# Side-chain swaps in a minibinder against a MarR family regulator

A tyrosine on a helix near the N-terminus stood out in the binding site, lying between a loop with exposed nonpolar residues and a helical surface rich in arginines. It belonged to the target, a DNA-binding transcriptional regulator of the MarR family from Pseudomonadota.

Target sequence: MGPLDSYLPYLLNRAGARIATAFGEEMRPLGASLQIWRVLAALQERDGQRMGDLSATTSIEVSTLTRLVDQMEKKDLVARRRDPDDARAVALFVTAAGRRLTRRIVPIAERYERIALKGFAPAEAEALRAALKRLYTNMEELQG

Starting minibinder, 70 residues: SKEELRRMIAAAEREERKYRREMERLIRKIRAEGEGDDADDDIADVREQYGNLFRWLAQYLMELRKELAQ

The predicted pose of the binder on its target:
Amino acid sequence: MGPLDSYLPYLLNRAGARIATAFGEEMRPLGASLQIWRVLAALQERDGQRMGDLSATTSIEVSTLTRLVDQMEKKDLVARRRDPDDARAVALFVTAAGRRLTRRIVPIAERYERIALKGFAPAEAEALRAALKRLYTNMEELQG
Amino acid sequence: SKEELRRMIAAAEREERKYRREMERLIRKIRAEGEGDDADDDIADVREQYGNLFRWLAQYLMELRKELAQ
């Protein structure tokens, strides 16, 4: 067993926790949590997702996501509507207020990424992103 | 060597205590600054993220302690 500072799961989780908590603290005064941001970001990329699709996209369990969406609806950040492609289904859409909140959060997210990558050469940062994507893909293939 | 394993175990235990104190401090800050469902959601998120870290530290410690016992 190698030293702790070479143990990959520890490295990934300690870095992730530090970034997430710092970002979350900055977003809290805006009325947003990290989970709210994950939903807004997913809908910004593809609006009108059903709960099952949104659960997969955000990696938030369906029961938790349902409560979170109820909360977001009370804040007028999202709205449930009938799916335009299947009137029997309900899809989630970002409201004007949700889009305004997203525009406030994006600069914060960009700033925290710059802080996290301070001192990285551009090629080094791109290599890191590629490595993390490969790691995720390798672990996804383990499912069977 | 066994002496090296003991040093590694002690270091990992110090890291675990450090992160538990950090998590507890952050939870106290959230409770002091907010209320209701928003604060509860933020606290749950903090506990989940630090919980993942603690599980991997526990796994690392378990492996070292097994090796030390051999």

All structures were computer models, and the effects on binding were predicted from their interfaces rather than measured. Each trial altered the parent, meaning the best design up to that point. Residues belong to the binder unless identified as the target's.

1. The binder received p.Tyr19Trp/p.Gln49Ile, and the predicted outcome for binding was an improvement. On helix 1, Tyr19 had rested on target Tyr10 and hydrogen-bonded to target Arg14, whereas Trp19 bonded to that tyrosine and lay against target Arg14 and Arg18. On helix 2, Ile49 kept the glutamine's contact with target Ala20 and added target Ala17 and Leu34, a patch suited to a nonpolar side chain. Either swap could have helped, and both were carried forward.

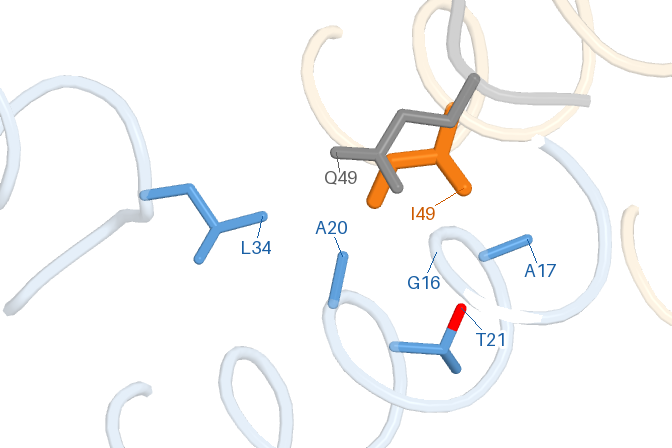
The p.Gln49Ile swap, with the old side chain in gray, the new one in orange, and target residues including Ala17, Ala20 and Leu34 in blue. Dashes in these pictures mark polar contacts in a single prediction; only those that persist from model to model count as bonds in the text.

2. Under p.Asp41Asn/p.Trp56Ala, interaction with the target was predicted to be favoured. On helix 2, Asn41 replaced a salt bridge to target Arg67 with a hydrogen bond and still bonded to target Gln71. Trp56 had covered target Tyr7, Pro9 and Asn13, of which Ala56 reached only the proline. These contacts did not explain the gain. Both swaps entered the parent.

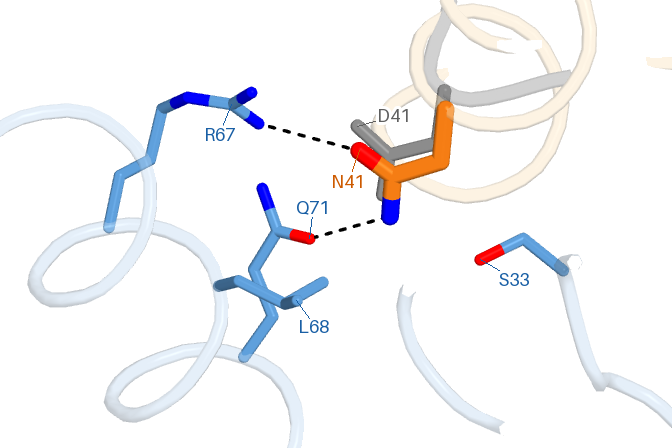
The p.Asp41Asn swap beside target Arg67 and Gln71.

3. With p.Ala12Leu/p.Glu63Ile, predicted affinity worsened sharply, and the parent was kept. Leu12 on helix 1 pressed against target Leu4, which alanine had only grazed, while Ile63 on helix 2 lost the glutamate's contact with target Met1. Leu57 and Leu64 also lost contacts with this N-terminal loop, suggesting that bulk at position 12 shifted it against helix 2.

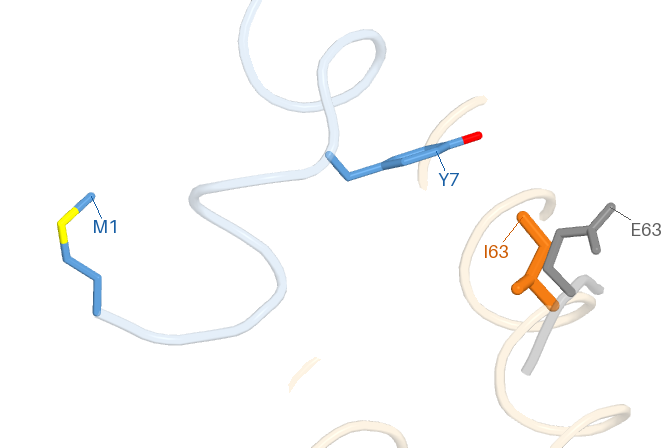
The p.Glu63Ile swap with target Met1 and Tyr7.

4. The swaps p.Asp42Thr/p.Gln59His, both on helix 2, brought essentially no change in predicted binding. Thr42 lay against target Arg28 as aspartate had. His59 hydrogen-bonded to target Tyr7, which glutamine had scarcely reached, but no net benefit followed and the parent stayed.

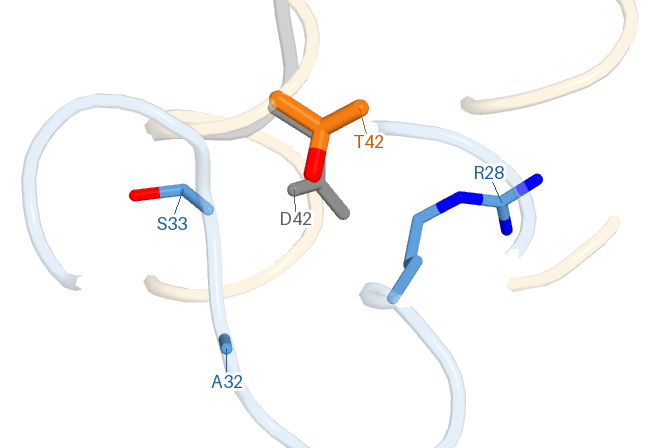
The p.Asp42Thr swap near target Arg28 and Ser33.

5. Under p.Asp42Thr/p.Asp45Lys, the modelled interaction was disfavoured, and neither swap was kept. Thr42 again met target Arg28. Asp45 on helix 2 had touched target Leu34 and hydrogen-bonded to its backbone; lysine lost both interactions and placed a positive charge near target Arg38. Since Thr42 had been tolerated in trial 4, the charge reversal was the likelier cause.

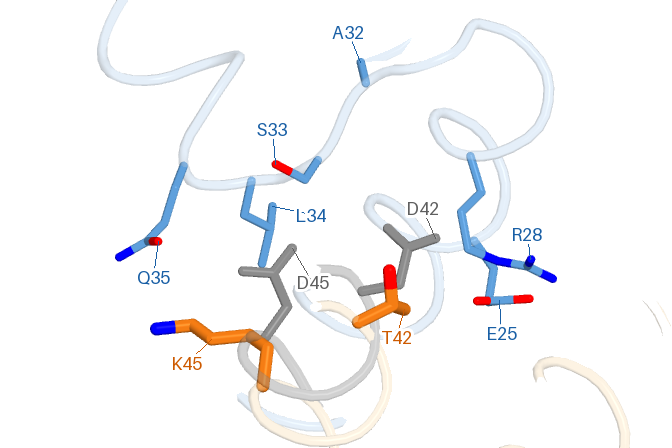
The p.Asp42Thr/p.Asp45Lys swaps with target Arg28, Ser33, Leu34 and Gln35.

6. For p.Glu48Gln/p.Leu57Trp, computed affinity worsened, leaving the parent in place. On helix 2, neutral Gln48 gave up a salt bridge to target Arg38. Trp57 only brushed target Leu4 and Tyr10, against which the smaller leucine had fitted closely. Lost charge pairing, poorer fit or both could have been responsible.

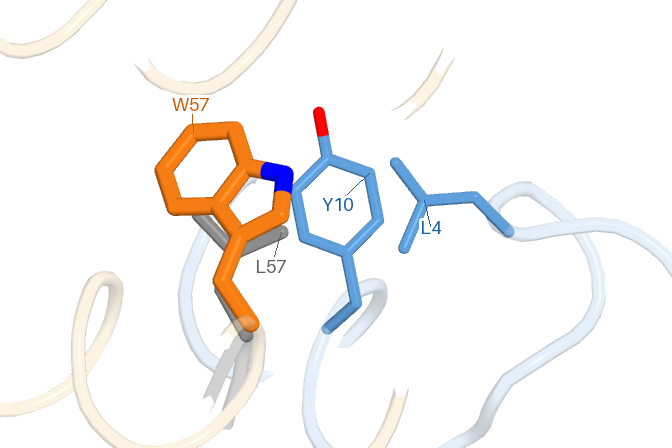
The p.Leu57Trp swap beside target Leu4 and Tyr10.

7. The binder received p.Glu33Gln/p.Glu67Trp, with no appreciable change in predicted binding. Gln33 on helix 1 reduced a salt bridge with target Arg28 to a glancing contact. Near the C-terminus, Glu67 had hardly reached target Met1, and tryptophan found no stable partner. The salt bridge appeared dispensable, and the parent was retained.

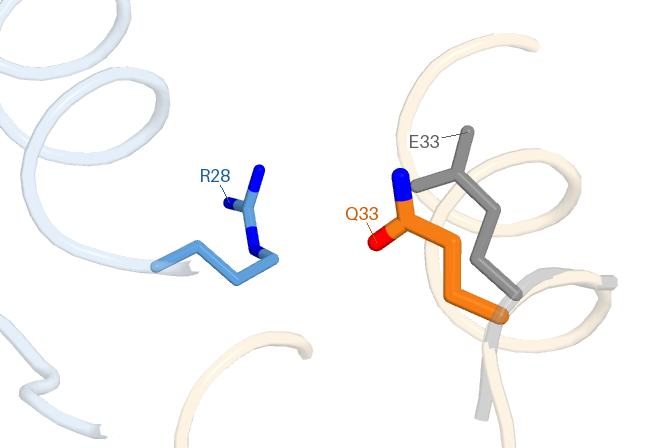
The p.Glu33Gln swap with target Arg28.

8. Under p.Ala12Val/p.Trp19Met, interaction was predicted to be disfavoured, and the variant was dropped. Met19 stayed against target Arg14 but lacked the tryptophan's hydrogen bond to target Tyr10. Val12 made fuller contact with target Leu4, while Leu57 lost that residue and Tyr60 lost target Met1 and Gly2. The loop disturbance resembled trial 3, although either swap might have contributed.

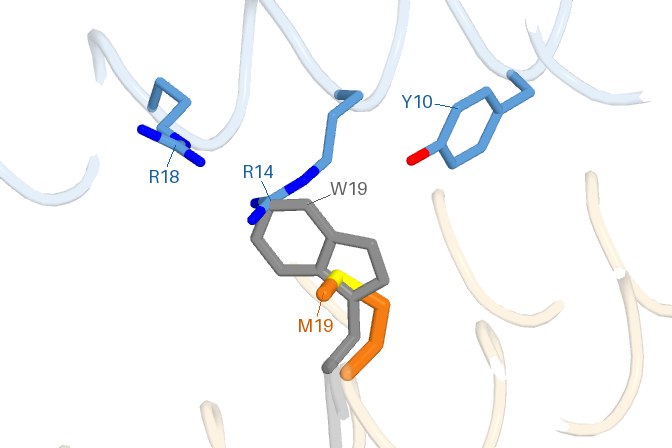
The p.Trp19Met swap among target Tyr10, Arg14 and Arg18.

9. With p.Leu53Phe/p.Glu67His, predicted affinity fell steeply, so the parent stood. Phe53 on helix 2 met target Tyr10, Asn13 and Arg14 just as leucine had, and His67 lost only a marginal contact with target Met1. Elsewhere, Trp19, Glu33 and Asn41 lost polar interactions. A larger, rigid ring in the middle of the interface may have pushed the surfaces out of register.

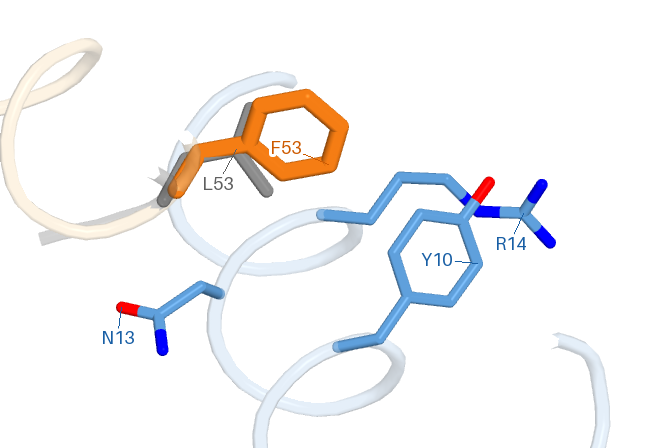
The p.Leu53Phe swap with target Tyr10, Asn13 and Arg14.

10. The swaps p.Tyr60Ile/p.Glu67Met produced a large decline in predicted binding and were discarded. Tyr60 on helix 2 had spanned target Met1, Pro3, Leu4 and Tyr7 and hydrogen-bonded to the backbone of target Gly2 and Leu4. Ile60 reached only target Leu4, Tyr7 and Tyr10, without those bonds. Met67 had no lasting contact where glutamate had made little, so losing the tyrosine probably mattered more.

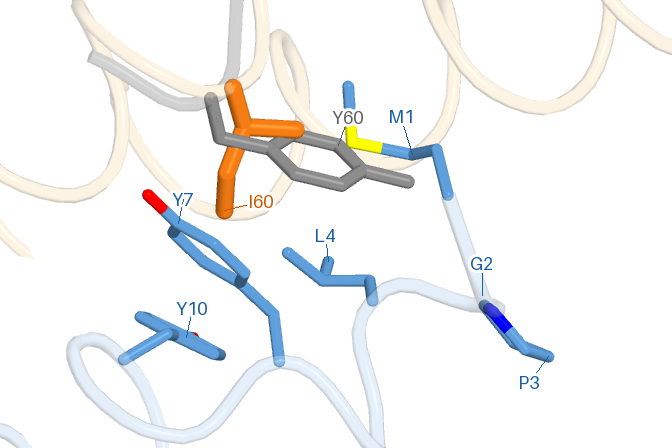
The p.Tyr60Ile swap beside target Met1 to Leu4, Tyr7 and Tyr10.

11. Under p.Leu26Glu/p.Glu63Leu, the modelled interaction was largely unaffected, and the parent remained. Leu26 on helix 1 had leaned on target Glu25; glutamate touched target Thr21 instead and brought like charges together without evident net cost. Leu63 preserved contact with target Met1, suggesting that this contact needed no charge.

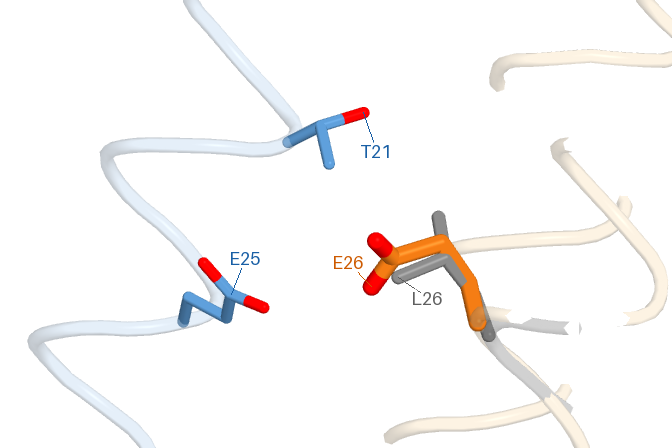
The p.Leu26Glu swap near target Thr21 and Glu25.

12. For p.Leu26Phe/p.Glu67Lys, computed affinity was roughly maintained. Phe26 added target Thr21 to the leucine's contact with target Glu25, and Lys67 reached target Met1 more fully than glutamate had. Extra contact at these positions seemed to count for little, and neither swap was adopted.

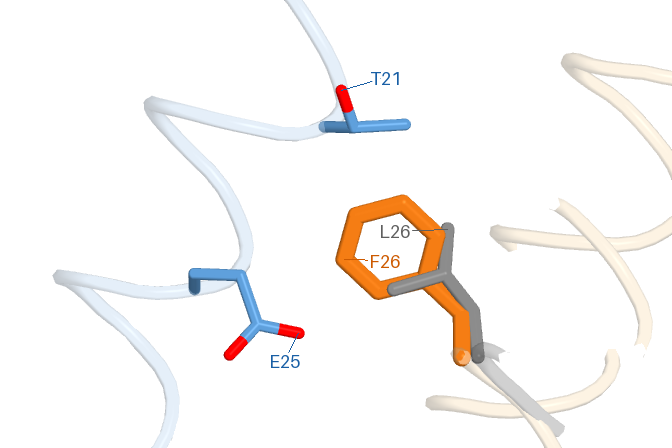
The p.Leu26Phe swap with target Thr21 and Glu25.

13. The binder received p.Asp45Glu/p.Tyr60Phe, and predicted binding was essentially unchanged, so the parent was kept. Glu45 preserved the backbone hydrogen bond to target Leu34 and added one to target Gln35. Phe60 lost the hydroxyl's hydrogen bonds but still covered target Met1, Pro3, Leu4 and Tyr7. Taken with trial 10, this suggested that the ring mattered more than the hydroxyl.

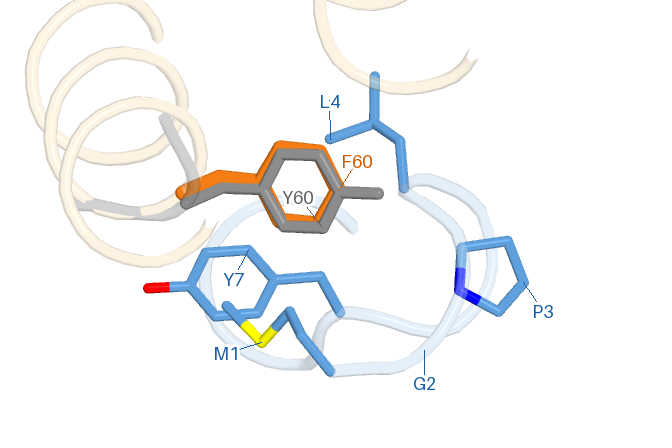
The p.Tyr60Phe swap beside target Met1 to Leu4 and Tyr7.

14. Under p.Ala12Leu/p.Tyr50His, interaction was predicted to be strongly disfavoured, and both swaps were dropped. His50 on helix 2, like tyrosine, only skimmed target Thr21. Leu12 again gained target Leu4 as Leu57 lost it, and Trp19 came away from target Arg14. The recurring pattern pointed to crowding at position 12, though that swap was never tested alone.

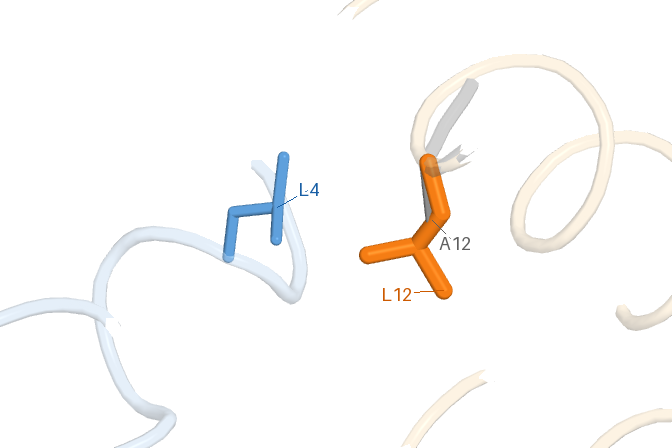
The p.Ala12Leu swap with target Leu4.

15. With p.Met8Trp/p.Asp42Ser, predicted affinity improved. Met8 on helix 1 had made only faint contact with the target's N-terminal loop, whereas Trp8 settled on target Gly2 and Pro3, residues that often pack well against a flat ring. Ser42 exchanged the aspartate's packing on target Arg28 for light contact with target Arg28 and Ser33. The ring offered a plausible explanation, but the swaps were not separated. Both entered the parent.

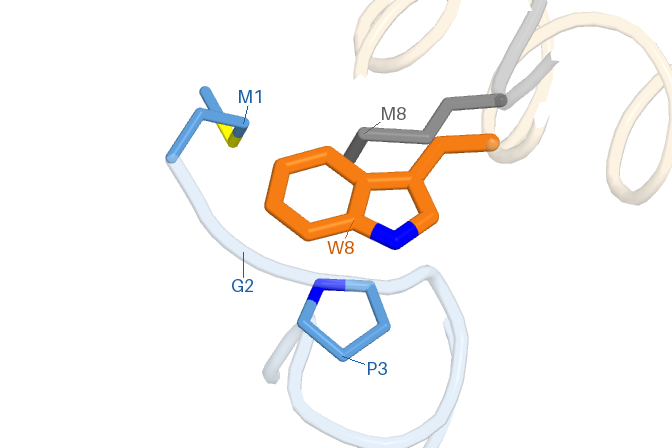
The p.Met8Trp swap near target Met1, Gly2 and Pro3.

16. The swaps p.Lys29Asp/p.Asp45Leu caused a large decline in predicted binding and were not kept. On helix 1, Asp29 forfeited the lysine's salt bridge to target Glu25. Leu45 still touched target Leu34, but its side chain could not hydrogen-bond to the backbone, and Glu48 lost its salt bridge to target Arg38. Nonpolar contact apparently could not make up for these polar losses.

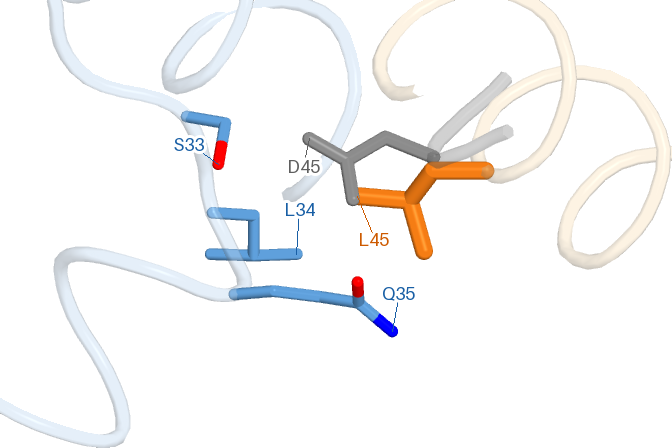
The p.Asp45Leu swap beside target Ser33, Leu34 and Gln35.

17. Under p.Trp19His/p.Glu63Lys, the modelled interaction was about the same, and the parent stayed. His19 lost target Arg18 but retained contact with target Arg14 and the hydrogen bond to target Tyr10, so a smaller polar ring seemed sufficient. Lys63 lay against target Met1 as glutamate had, despite the reversed charge.

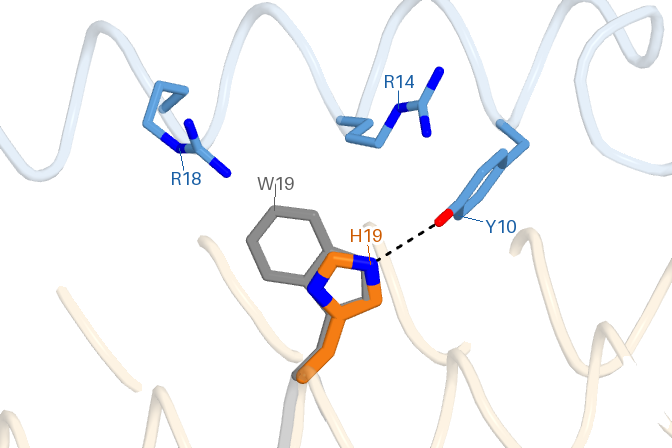
The p.Trp19His swap among target Tyr10, Arg14 and Arg18.

18. For p.Asp45Asn/p.Leu57Phe, computed affinity worsened, and the parent was retained. Asn45 lost the backbone hydrogen bond and most of the contact with target Leu34. That residue begins a helix, where exposed backbone amides may prefer a carboxylate to a neutral amide. Phe57 kept the leucine's contacts with target Leu4 and Tyr10, although a cost from its bulk could not be excluded.

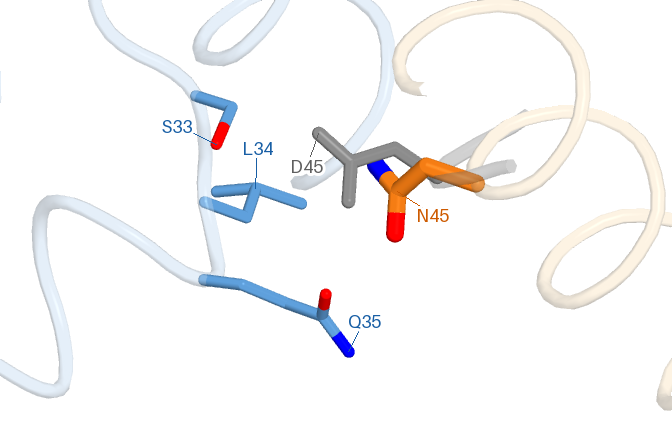
The p.Asp45Asn swap with target Ser33, Leu34 and Gln35.

The best design came from trial 15 and carried p.Met8Trp/p.Tyr19Trp/p.Asp41Asn/p.Asp42Ser/p.Gln49Ile/p.Trp56Ala. It was predicted to bind far better than the starting design, and its interface was modelled with confidence.

Final sequence: SKEELRRWIAAAEREERKWRREMERLIRKIRAEGEGDDADNSIADVREIYGNLFRALAQYLMELRKELAQ

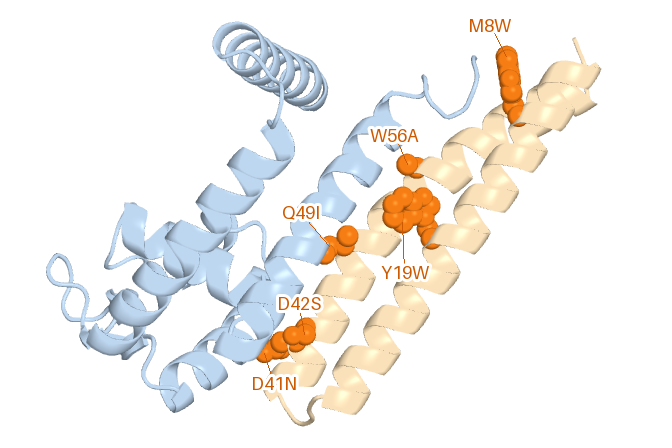
The final complex, with the target in pale blue, the binder in pale orange and side chains that differ from the start as orange spheres.

At the target's N-terminal loop, the predictions favoured an aromatic ring at binder position 60, leucine at 57 and a small alanine at 12, and the best design added Trp8. Around target Tyr10 and Arg14, they favoured Leu53 and a hydrogen-bonding ring, tryptophan or histidine, at 19. Further along, they favoured nonpolar Ile49 against target Ala17, Ala20 and Leu34, and aspartate or glutamate at 45 to meet the target backbone. Positions 26, 33, 42, 59, 63 and 67 each tolerated at least some change.

Because swaps came in pairs, these preferences remained inferences. The changes to avoid, on the predictions, were added bulk at 12, aromatic rings at 53 or 57, loss of the ring at 60, and a neutral or positive side chain at 45.